Interviewer: What is the target, and what is the starting binder?

Target sequence: MMYIQVKWIHSLSSEPVVMYSEIDQSGWEIRKVEVYADGRMGFASSSESKGGSGLSREPLPSIAEIAADPQFEPAEINQIDFERVWSKAHG

Starting nanobody sequence: QVQLQQSGGGLVQAGGSLRLSCAASGRTLSKYDTGWFRQAPGKEREFVGGINKTLGRPTYADSVRGRFTISRDDAKATVYLQMNSLKPEDTAVYYCATKSESSSIDDLDSYDIWGQGTQVTVSS

This is the structural model for those sequences.
């Protein structure tokens, strides 16, 4: 499992500004948390979703490929960081 | 030489559904942002939604969020706009477009290749 944080630089009020992903060894997103500018959170997994969030319908690219797009600032994070955000999104 | 061929559209009752298709020739869709725009009579062309090339992530205008869904089929080089719960206000000519520029997905002026347009008419 790989865990990433992606900051998304945009001016769209209805889109998240930070996205967190749990990614399997084949590059598929299996859990996601999305954080909006006002602090609202959405989340998604194979069994549940909230806040309009949904899992990627494609394998995620590498961190280097994401970073090549200047609207995104990716970083690898550890499982503990992801679980904290996941727990916070659930309330 | 890149071309976008649109299909789908037509007349539908309010509450109905339509699926629009945008087939690309000469482009691998995972290397280009794809946007859907619409233009009602007497109005400016406006962003409906798009799919980001880097993450394959769809984005929607507030007016269509929850009703419209964008998907991409790389094998067919086609992007789809599934329109559900259609309203008379959705009546417009719908355009797909692509761009390679890493600008905001809703930035109309950054799109350089456009489809021919497909009429959608929603009756009350």
């Amino acid at each position: 499992m790989m865990y990433i944080q992606v900051k998304w630089i945009h001016s769209l009020s209805s889109e998240p500004v930070v996205m967190y992903s749990e990614i399997d060894q084949s590059g598929w997103e299996i859990r996601k948390v999305e954080v909006y500018a006002d602090g609202r959170m959405g989340f998604a997994s194979s069994s549940e979703s909230k806040g309009g969030s949904g899992l990627s319908r494609e394998p995620l690219p590498s961190i280097a490929e994401i970073a090549a797009d200047p609207q995104f600032e990716p970083a690898e994070i550890n499982q503990i960081d992801f679980e904290r955000v996941w727990s916070k999104a659930h309330g | 030489q890149v071309q976008l061929q649109q299909s789908g559209g037509g007349l539908v009752q309010a509450g109905g559904s339509l699926r629009l298709s945008c087939a690309a020739s000469g482009r691998t869709l995972s290397k280009y942002d794809t946007g859907w725009f619409r233009q009602a009579p007497g109005k400016e062309r406006e962003f409906v939604g798009g799919i980001n090339k880097t993450l394959g992530r769809p984005t929607y205008a507030d007016s269509v969020r929850g009703r419209f869904t964008i998907s991409r089929d790389d094998a067919k080089a086609t992007v789809y706009l599934q329109m559900n719960s259609l309203k008379p206000e959705d009546t417009a000519v719908y355009y797909c477009a692509t761009k390679s520029e890493s600008s905001s997905i809703d930035d109309l002026d950054s799109y350089d290749i456009w489809g021919q347009g497909t009429q959608v008419t929603v009756s009350s």

Designer: The target is a bacterial DUF6881 domain-containing protein. The structures and effects that follow are computational predictions of the interface, not measurements.

Interviewer: Where is the site?

Designer: The nanobody's CDR2 covers a largely hydrophobic patch that includes target W8, P61, I66 and F72, bordered by the acidic E15, E34 and D69. CDR3 reaches target loops at L12 and P70. Numbering runs sequentially along each chain, without an antibody scheme, and every change is in the binder.

Interviewer: How does the first candidate, R57L+S102K+D106E, change binding?

Designer: Binder R57 lies against target W8 and P16 and forms salt bridges with E15 and E34, though near the like-charged K32. Binder S102 touches target P70, and D106 touches target L12. Predicted binding erodes sharply, and no reliable pose emerges. Leucine cannot form salt bridges, a plausible cause, but the three changes are not separated.

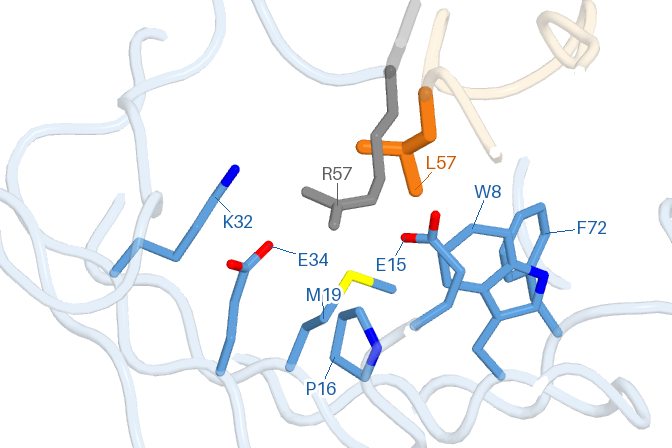
R57L near target W8, E15, P16 and E34, with the old side chain gray, the new one orange and target residues blue. Here and below, any dashes link polar atoms that lie close in one sampled model; the text counts only contacts that most of the models share.

Interviewer: What does P58R+S102R do?

Designer: Binder P58 grazes target E15, and S102 meets target P70. The pair is predicted to impair binding. The model cannot place this candidate with confidence, so contacts offer no explanation. The starting design remains the baseline.

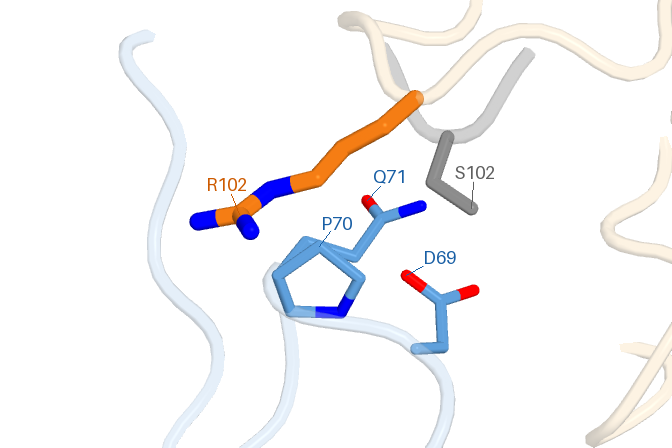
S102R, laid onto the earlier design's pose, near target D69, P70 and Q71.

Interviewer: Is G56P+S102P a stronger binder, a weaker one, or no different?

Designer: Binder G56 just brushes target E58, while S102 rests on target P70. Weaker, by prediction, and again the placement is uncertain. Proline restricts the backbone, so either loop might lose a shape it needs.

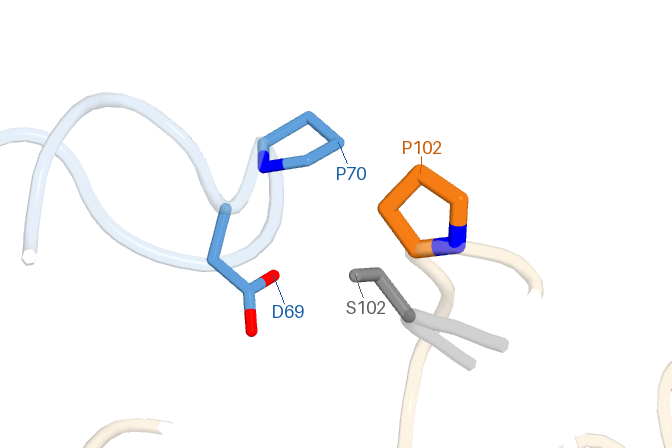
S102P beside target D69 and P70.

Interviewer: How does N52T+L55F+D106E affect binding?

Designer: Binder N52 touches target F72, L55 sits among target P61, I66 and F72, and D106 meets target L12. The prediction is a boost, making this the baseline. T52 keeps its contact, while F55 also reaches target V6 and L60. The longer E106 adds target H10 and hydrogen-bonds to S11, including its backbone. Elsewhere, binder D33 bonds to target Q71 but nears the like-charged D69, binder F47 meets target L12, and binder R72 loses a salt bridge to target E58. Fuller hydrophobic packing and new hydrogen bonds probably help, though no change can take sole credit.

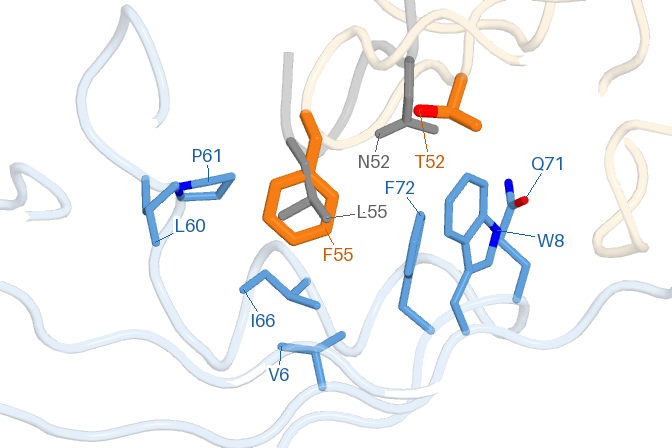
L55F and N52T among target V6, W8, L60, P61, I66 and F72.

Interviewer: What happens with F55Y+R57H+S103Q?

Designer: Binder F55 occupies that hydrophobic patch, R57 pairs with target E15 and E34, and S103 skims target Q71. Modelled binding is severely impaired, and the pose shifts. Y55 keeps the patch and adds target M19, but H57 moves to target P61 and E65, and Q103 grazes target E58. The lost salt bridges may have been holding the binder's orientation.

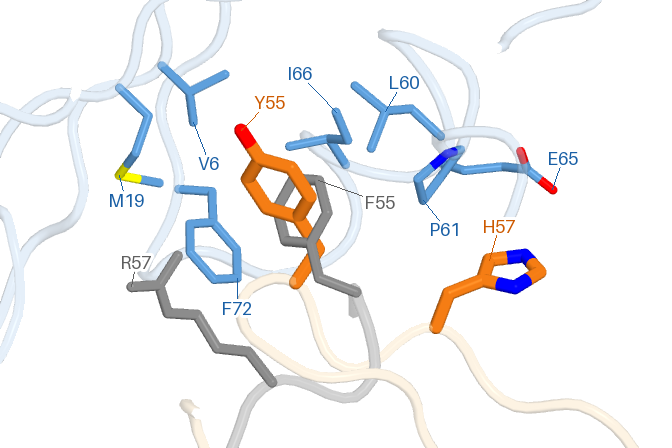
F55Y and R57H with target M19, L60, P61, E65, I66 and F72.

Interviewer: Where would you put F55L+T59N+S102L?

Designer: Binder F55 reaches as far as target V6 and L60, T59 touches target W8 and E15, and S102 touches target P70. Among the predicted weaker binders. L55 gives up V6 and L60, and binder K53 and T54 lose target D69 and I66, respectively. N59 adds target L12, L102 keeps P70, and binder D62 bonds to the backbone of target S14. Those gains seemingly cannot offset thinner packing in the patch.

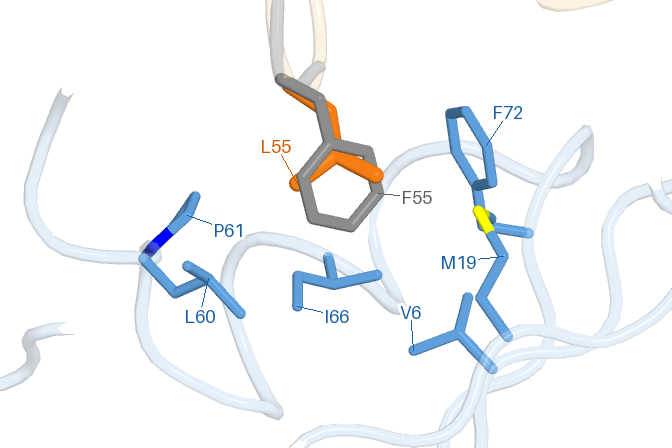
F55L facing target V6, L60, P61, I66 and F72.

Interviewer: How does T52I+K53R+S103R change binding?

Designer: Binder T52 contacts target F72, K53 lies along target D69, and S103 hardly meets target Q71. Computed binding drops steeply. I52 adds target W8, and the backbone of binder I105 bonds to Q71, but neither arginine makes much contact. Binder F55 loses target V6, and binder Y60 loses a backbone hydrogen bond to target E15. The extra bulk may unseat CDR2.

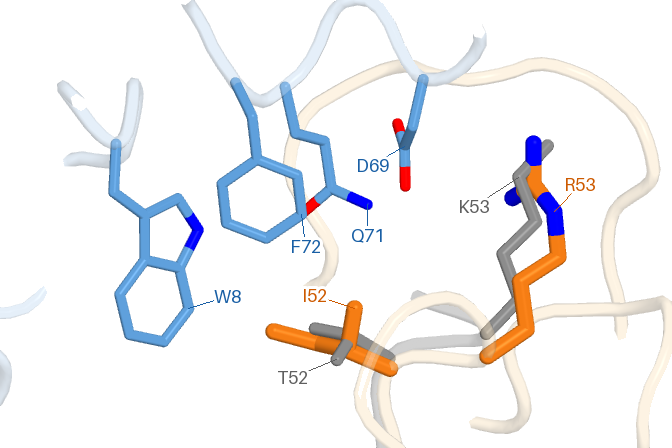
T52I and K53R near target W8, D69, Q71 and F72.

Interviewer: What does S103G+S104R do to binding?

Designer: Binder S103 skims target Q71, and S104 hydrogen-bonds to the backbone of target I9. The pair enhances predicted binding and joins the baseline. G103 still only skims Q71, whereas R104 lies along target I9 and H10 and hydrogen-bonds to S11. A long side chain with a polar tip seems to suit this loop, although the flexibility of glycine could also contribute.

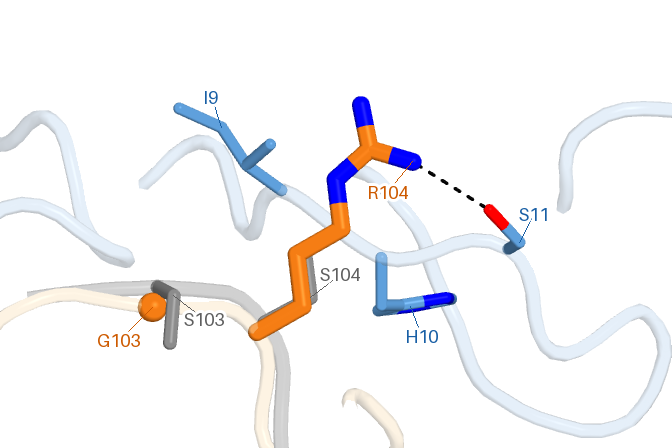
S104R and S103G by target I9, H10 and S11.

Interviewer: Stronger, weaker or unchanged for F55Y+R57P+G103S?

Designer: Binder F55 fills the patch around target F72, R57 bridges to target E15 and E34, and G103 brushes target Q71. Much weaker in the prediction, with no trustworthy pose. Proline removes the charge and constrains the backbone. Each replacement of R57 so far accompanies a large loss, though always alongside other changes, so tyrosine at 55 cannot be judged separately.

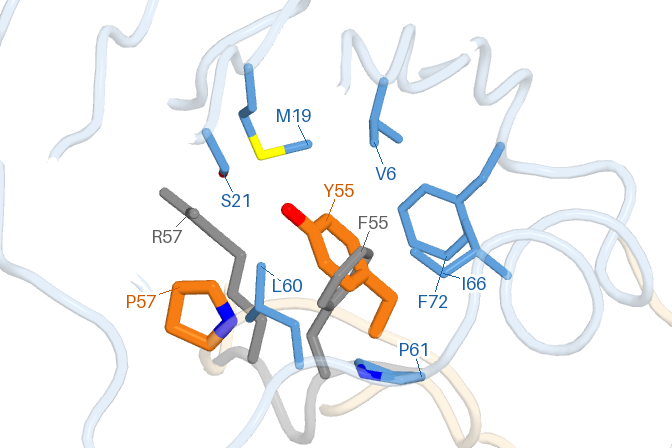
F55Y and R57P with target V6, M19, L60, P61, I66 and F72.

Interviewer: How does T52S+G103F+R104E affect things?

Designer: Binder T52 rests on target F72, G103 brushes target Q71, and R104 engages target I9, H10 and S11. Binding is expected to erode badly. S52 nearly lets go of F72, and F103 gains nothing. E104 keeps I9 and H10 but loses the S11 bond. Binder E106 also loses a bond to S11, and binder K53 leaves target D69. Reduced packing and a new negative charge near E106 may both hurt.

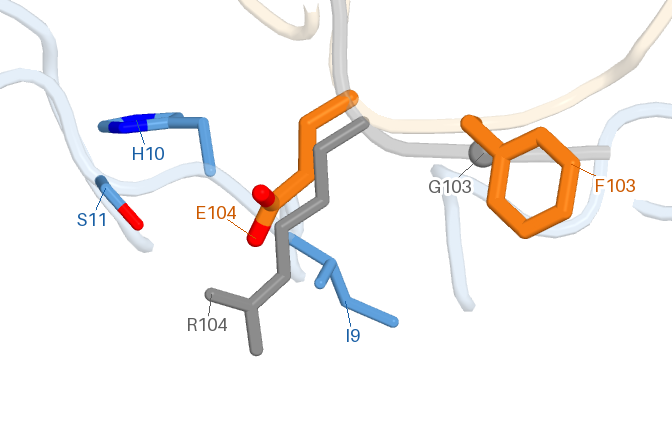
R104E and G103F near target I9, H10 and S11.

Interviewer: What is the effect of T54V+I105L+E106R?

Designer: Binder T54 nestles against target I66, D69 and F72 and hydrogen-bonds to D69. Binder I105 lightly contacts target W8, L12 and Q71, and E106 bonds to target S11. Predicted binding is heavily impaired, and the pose is unresolved. Valine lacks threonine's hydroxyl, and arginine reverses the charge at 106, so both polar attachments may fail.

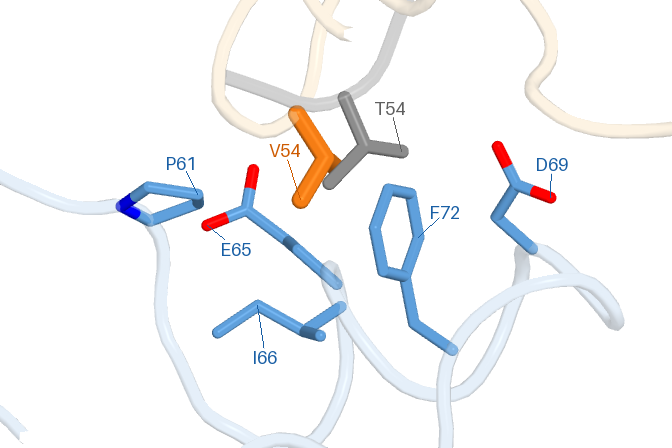
T54V beside target I66, D69 and F72.

Interviewer: Which bin does T54M+E106M fall into?

Designer: Binder T54 and E106 hydrogen-bond to target D69 and S11, respectively. The model makes it a far weaker binder. M54 touches target P61, E65, I66 and F72, and M106 stays against target H10, S11 and L12, but neither keeps its hydrogen bonds. Binder T52 loses F72 and R104 loses its S11 bond, although the backbone of binder I105 bonds to target Q71. Hydrophobic contact apparently cannot replace the polar pairings.

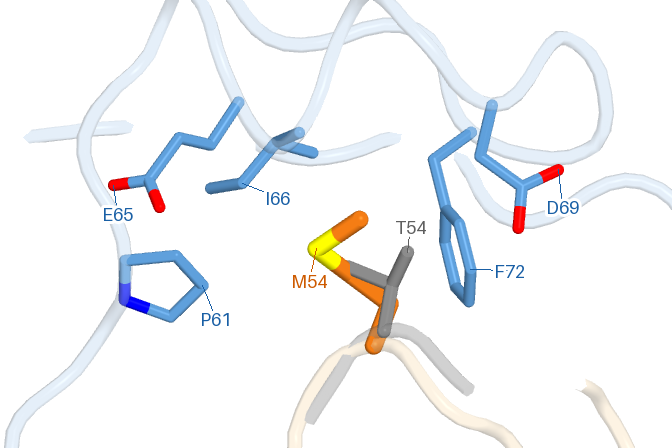
T54M among target P61, E65, I66, D69 and F72.

Interviewer: How does T54S+P58N+R104K change binding?

Designer: Binder T54 touches target I66 and F72 while bonding to D69, P58 grazes target E15, and R104 follows target I9, H10 and S11. The computed loss is large. S54 keeps the D69 bond but loses I66. N58 still grazes E15, and K104 retains arginine's contacts, though binder E106 drops a bond to S11. Threonine's methyl group may matter, as may the rigidity of proline at 58.

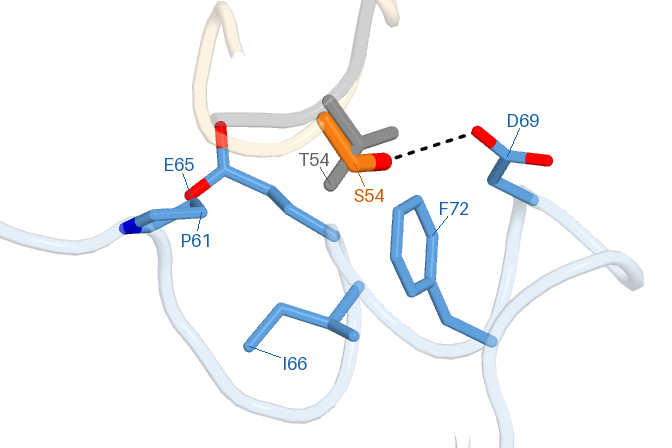
T54S next to target I66, D69 and F72.

Interviewer: What does S102M+R104Y do?

Designer: Binder S102 touches target P70, and R104 spans target I9, H10 and S11. It impairs binding in the model. M102 keeps P70, but Y104 holds only I9. A rigid ring probably follows this loop less well than a flexible chain.

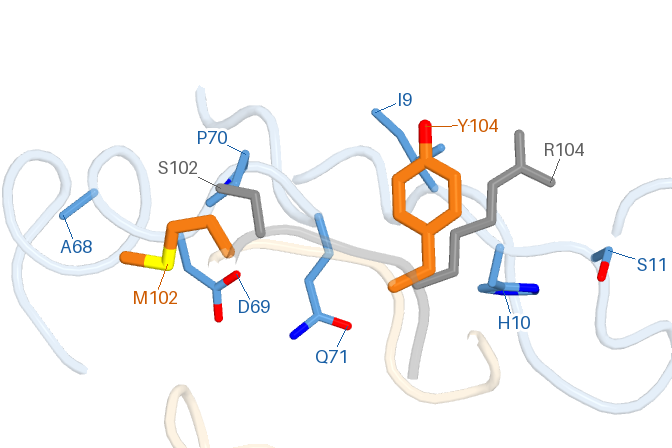
R104Y and S102M near target I9, H10, S11 and P70.

Interviewer: And R104K alone: stronger, weaker or unchanged?

Designer: Binder R104 lies along target I9 and H10 and bonds to S11. Essentially no predicted change, so the baseline keeps arginine. Lysine, also long and positive, preserves those contacts. Binder E106 again loses a bond to S11, apparently at little cost. That points to T54S, P58N or their combination as the likelier trouble in the earlier triple change.

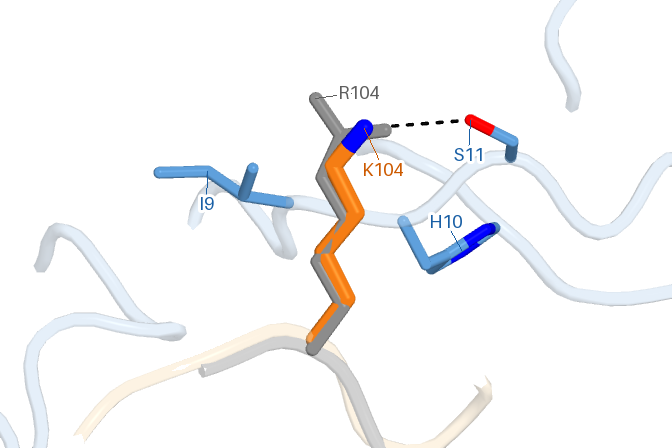
R104K alongside target I9, H10 and S11.

Interviewer: How does T59A affect binding?

Designer: In the baseline, binder T59 touches target W8, L12 and E15 and hydrogen-bonds to E15. Alanine is predicted to boost binding and is carried forward. A59 keeps W8 and E15 but gives up L12 and the hydrogen bond, while binder T52 gains W8. This gain belongs to a single change. Perhaps the smaller side chain lets CDR2 settle closer to the tryptophan, though the contacts explain it only partly.

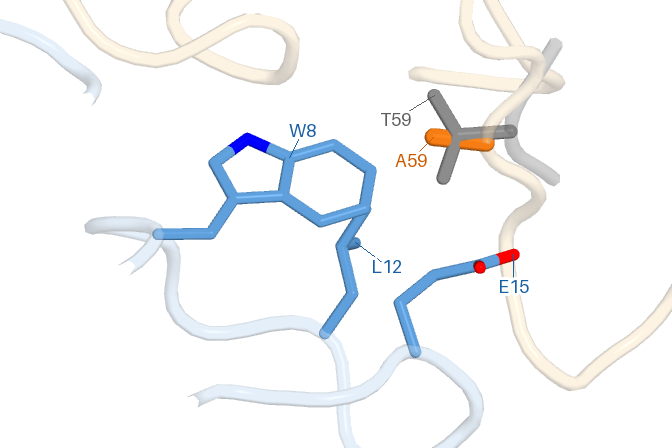
T59A near target W8, L12 and E15.

Interviewer: What does S102G do to binding?

Designer: Binder S102 rests on target P70. It leaves predicted binding about the same, and serine stays. G102 hardly reaches P70, which suggests that this contact contributes little.

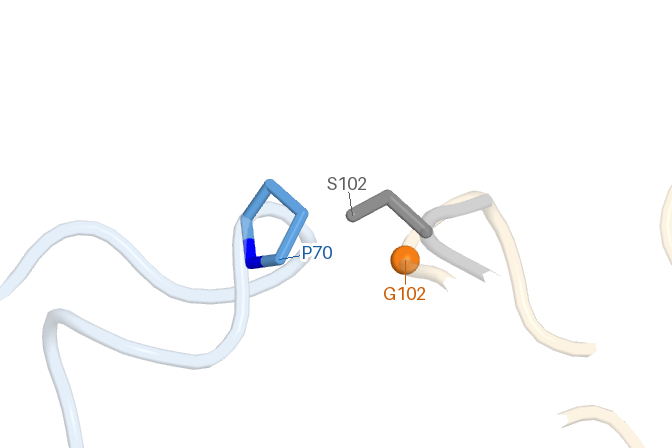
S102G opposite target P70.

Interviewer: Which design is best overall?

Designer: The one carrying N52T+L55F+T59A+S103G+S104R+D106E. It is predicted to bind far better than the start, with a confidently modelled interface.

Final nanobody sequence: QVQLQQSGGGLVQAGGSLRLSCAASGRTLSKYDTGWFRQAPGKEREFVGGITKTFGRPAYADSVRGRFTISRDDAKATVYLQMNSLKPEDTAVYYCATKSESGRIEDLDSYDIWGQGTQVTVSS

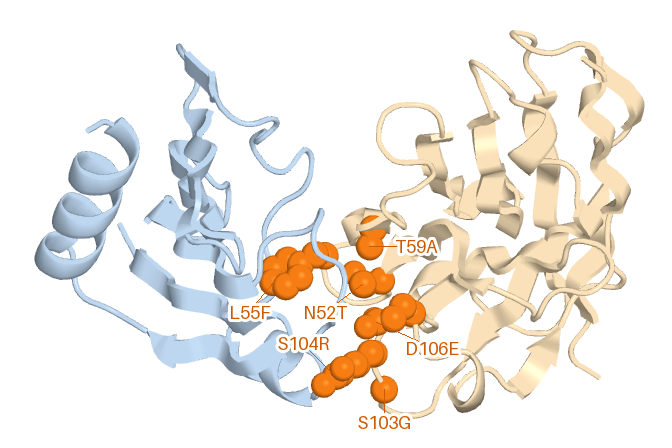
The whole final complex, with the target pale blue, the binder pale orange and side chains that differ from the start as orange spheres.

Interviewer: What does this target want from a binder?

Designer: The predictions favor a closely fitted CDR2. That means phenylalanine at binder 55 for target V6, L60, P61, I66 and F72, and arginine at 57 for target E15 and E34. Threonine at binder 54 offers both a hydroxyl for target D69 and packing against I66. Near target W8, they favor modest side chains: threonine at binder 52 and alanine at 59.

In CDR3, they favor arginine or lysine at binder 104, along target I9 and H10, and glutamate at 106, bonding to target S11. Serine or glycine suffices at binder 102, and glycine is retained at 103.

They disfavor replacing R57, removing the hydrogen-bonding groups at 54 and 106, putting an acid or a ring at 104, and adding bulk at 102 or 103 or new prolines in the loops. Those cautions come from combined changes, so each is less certain than the single-change results at 59, 102 and 104.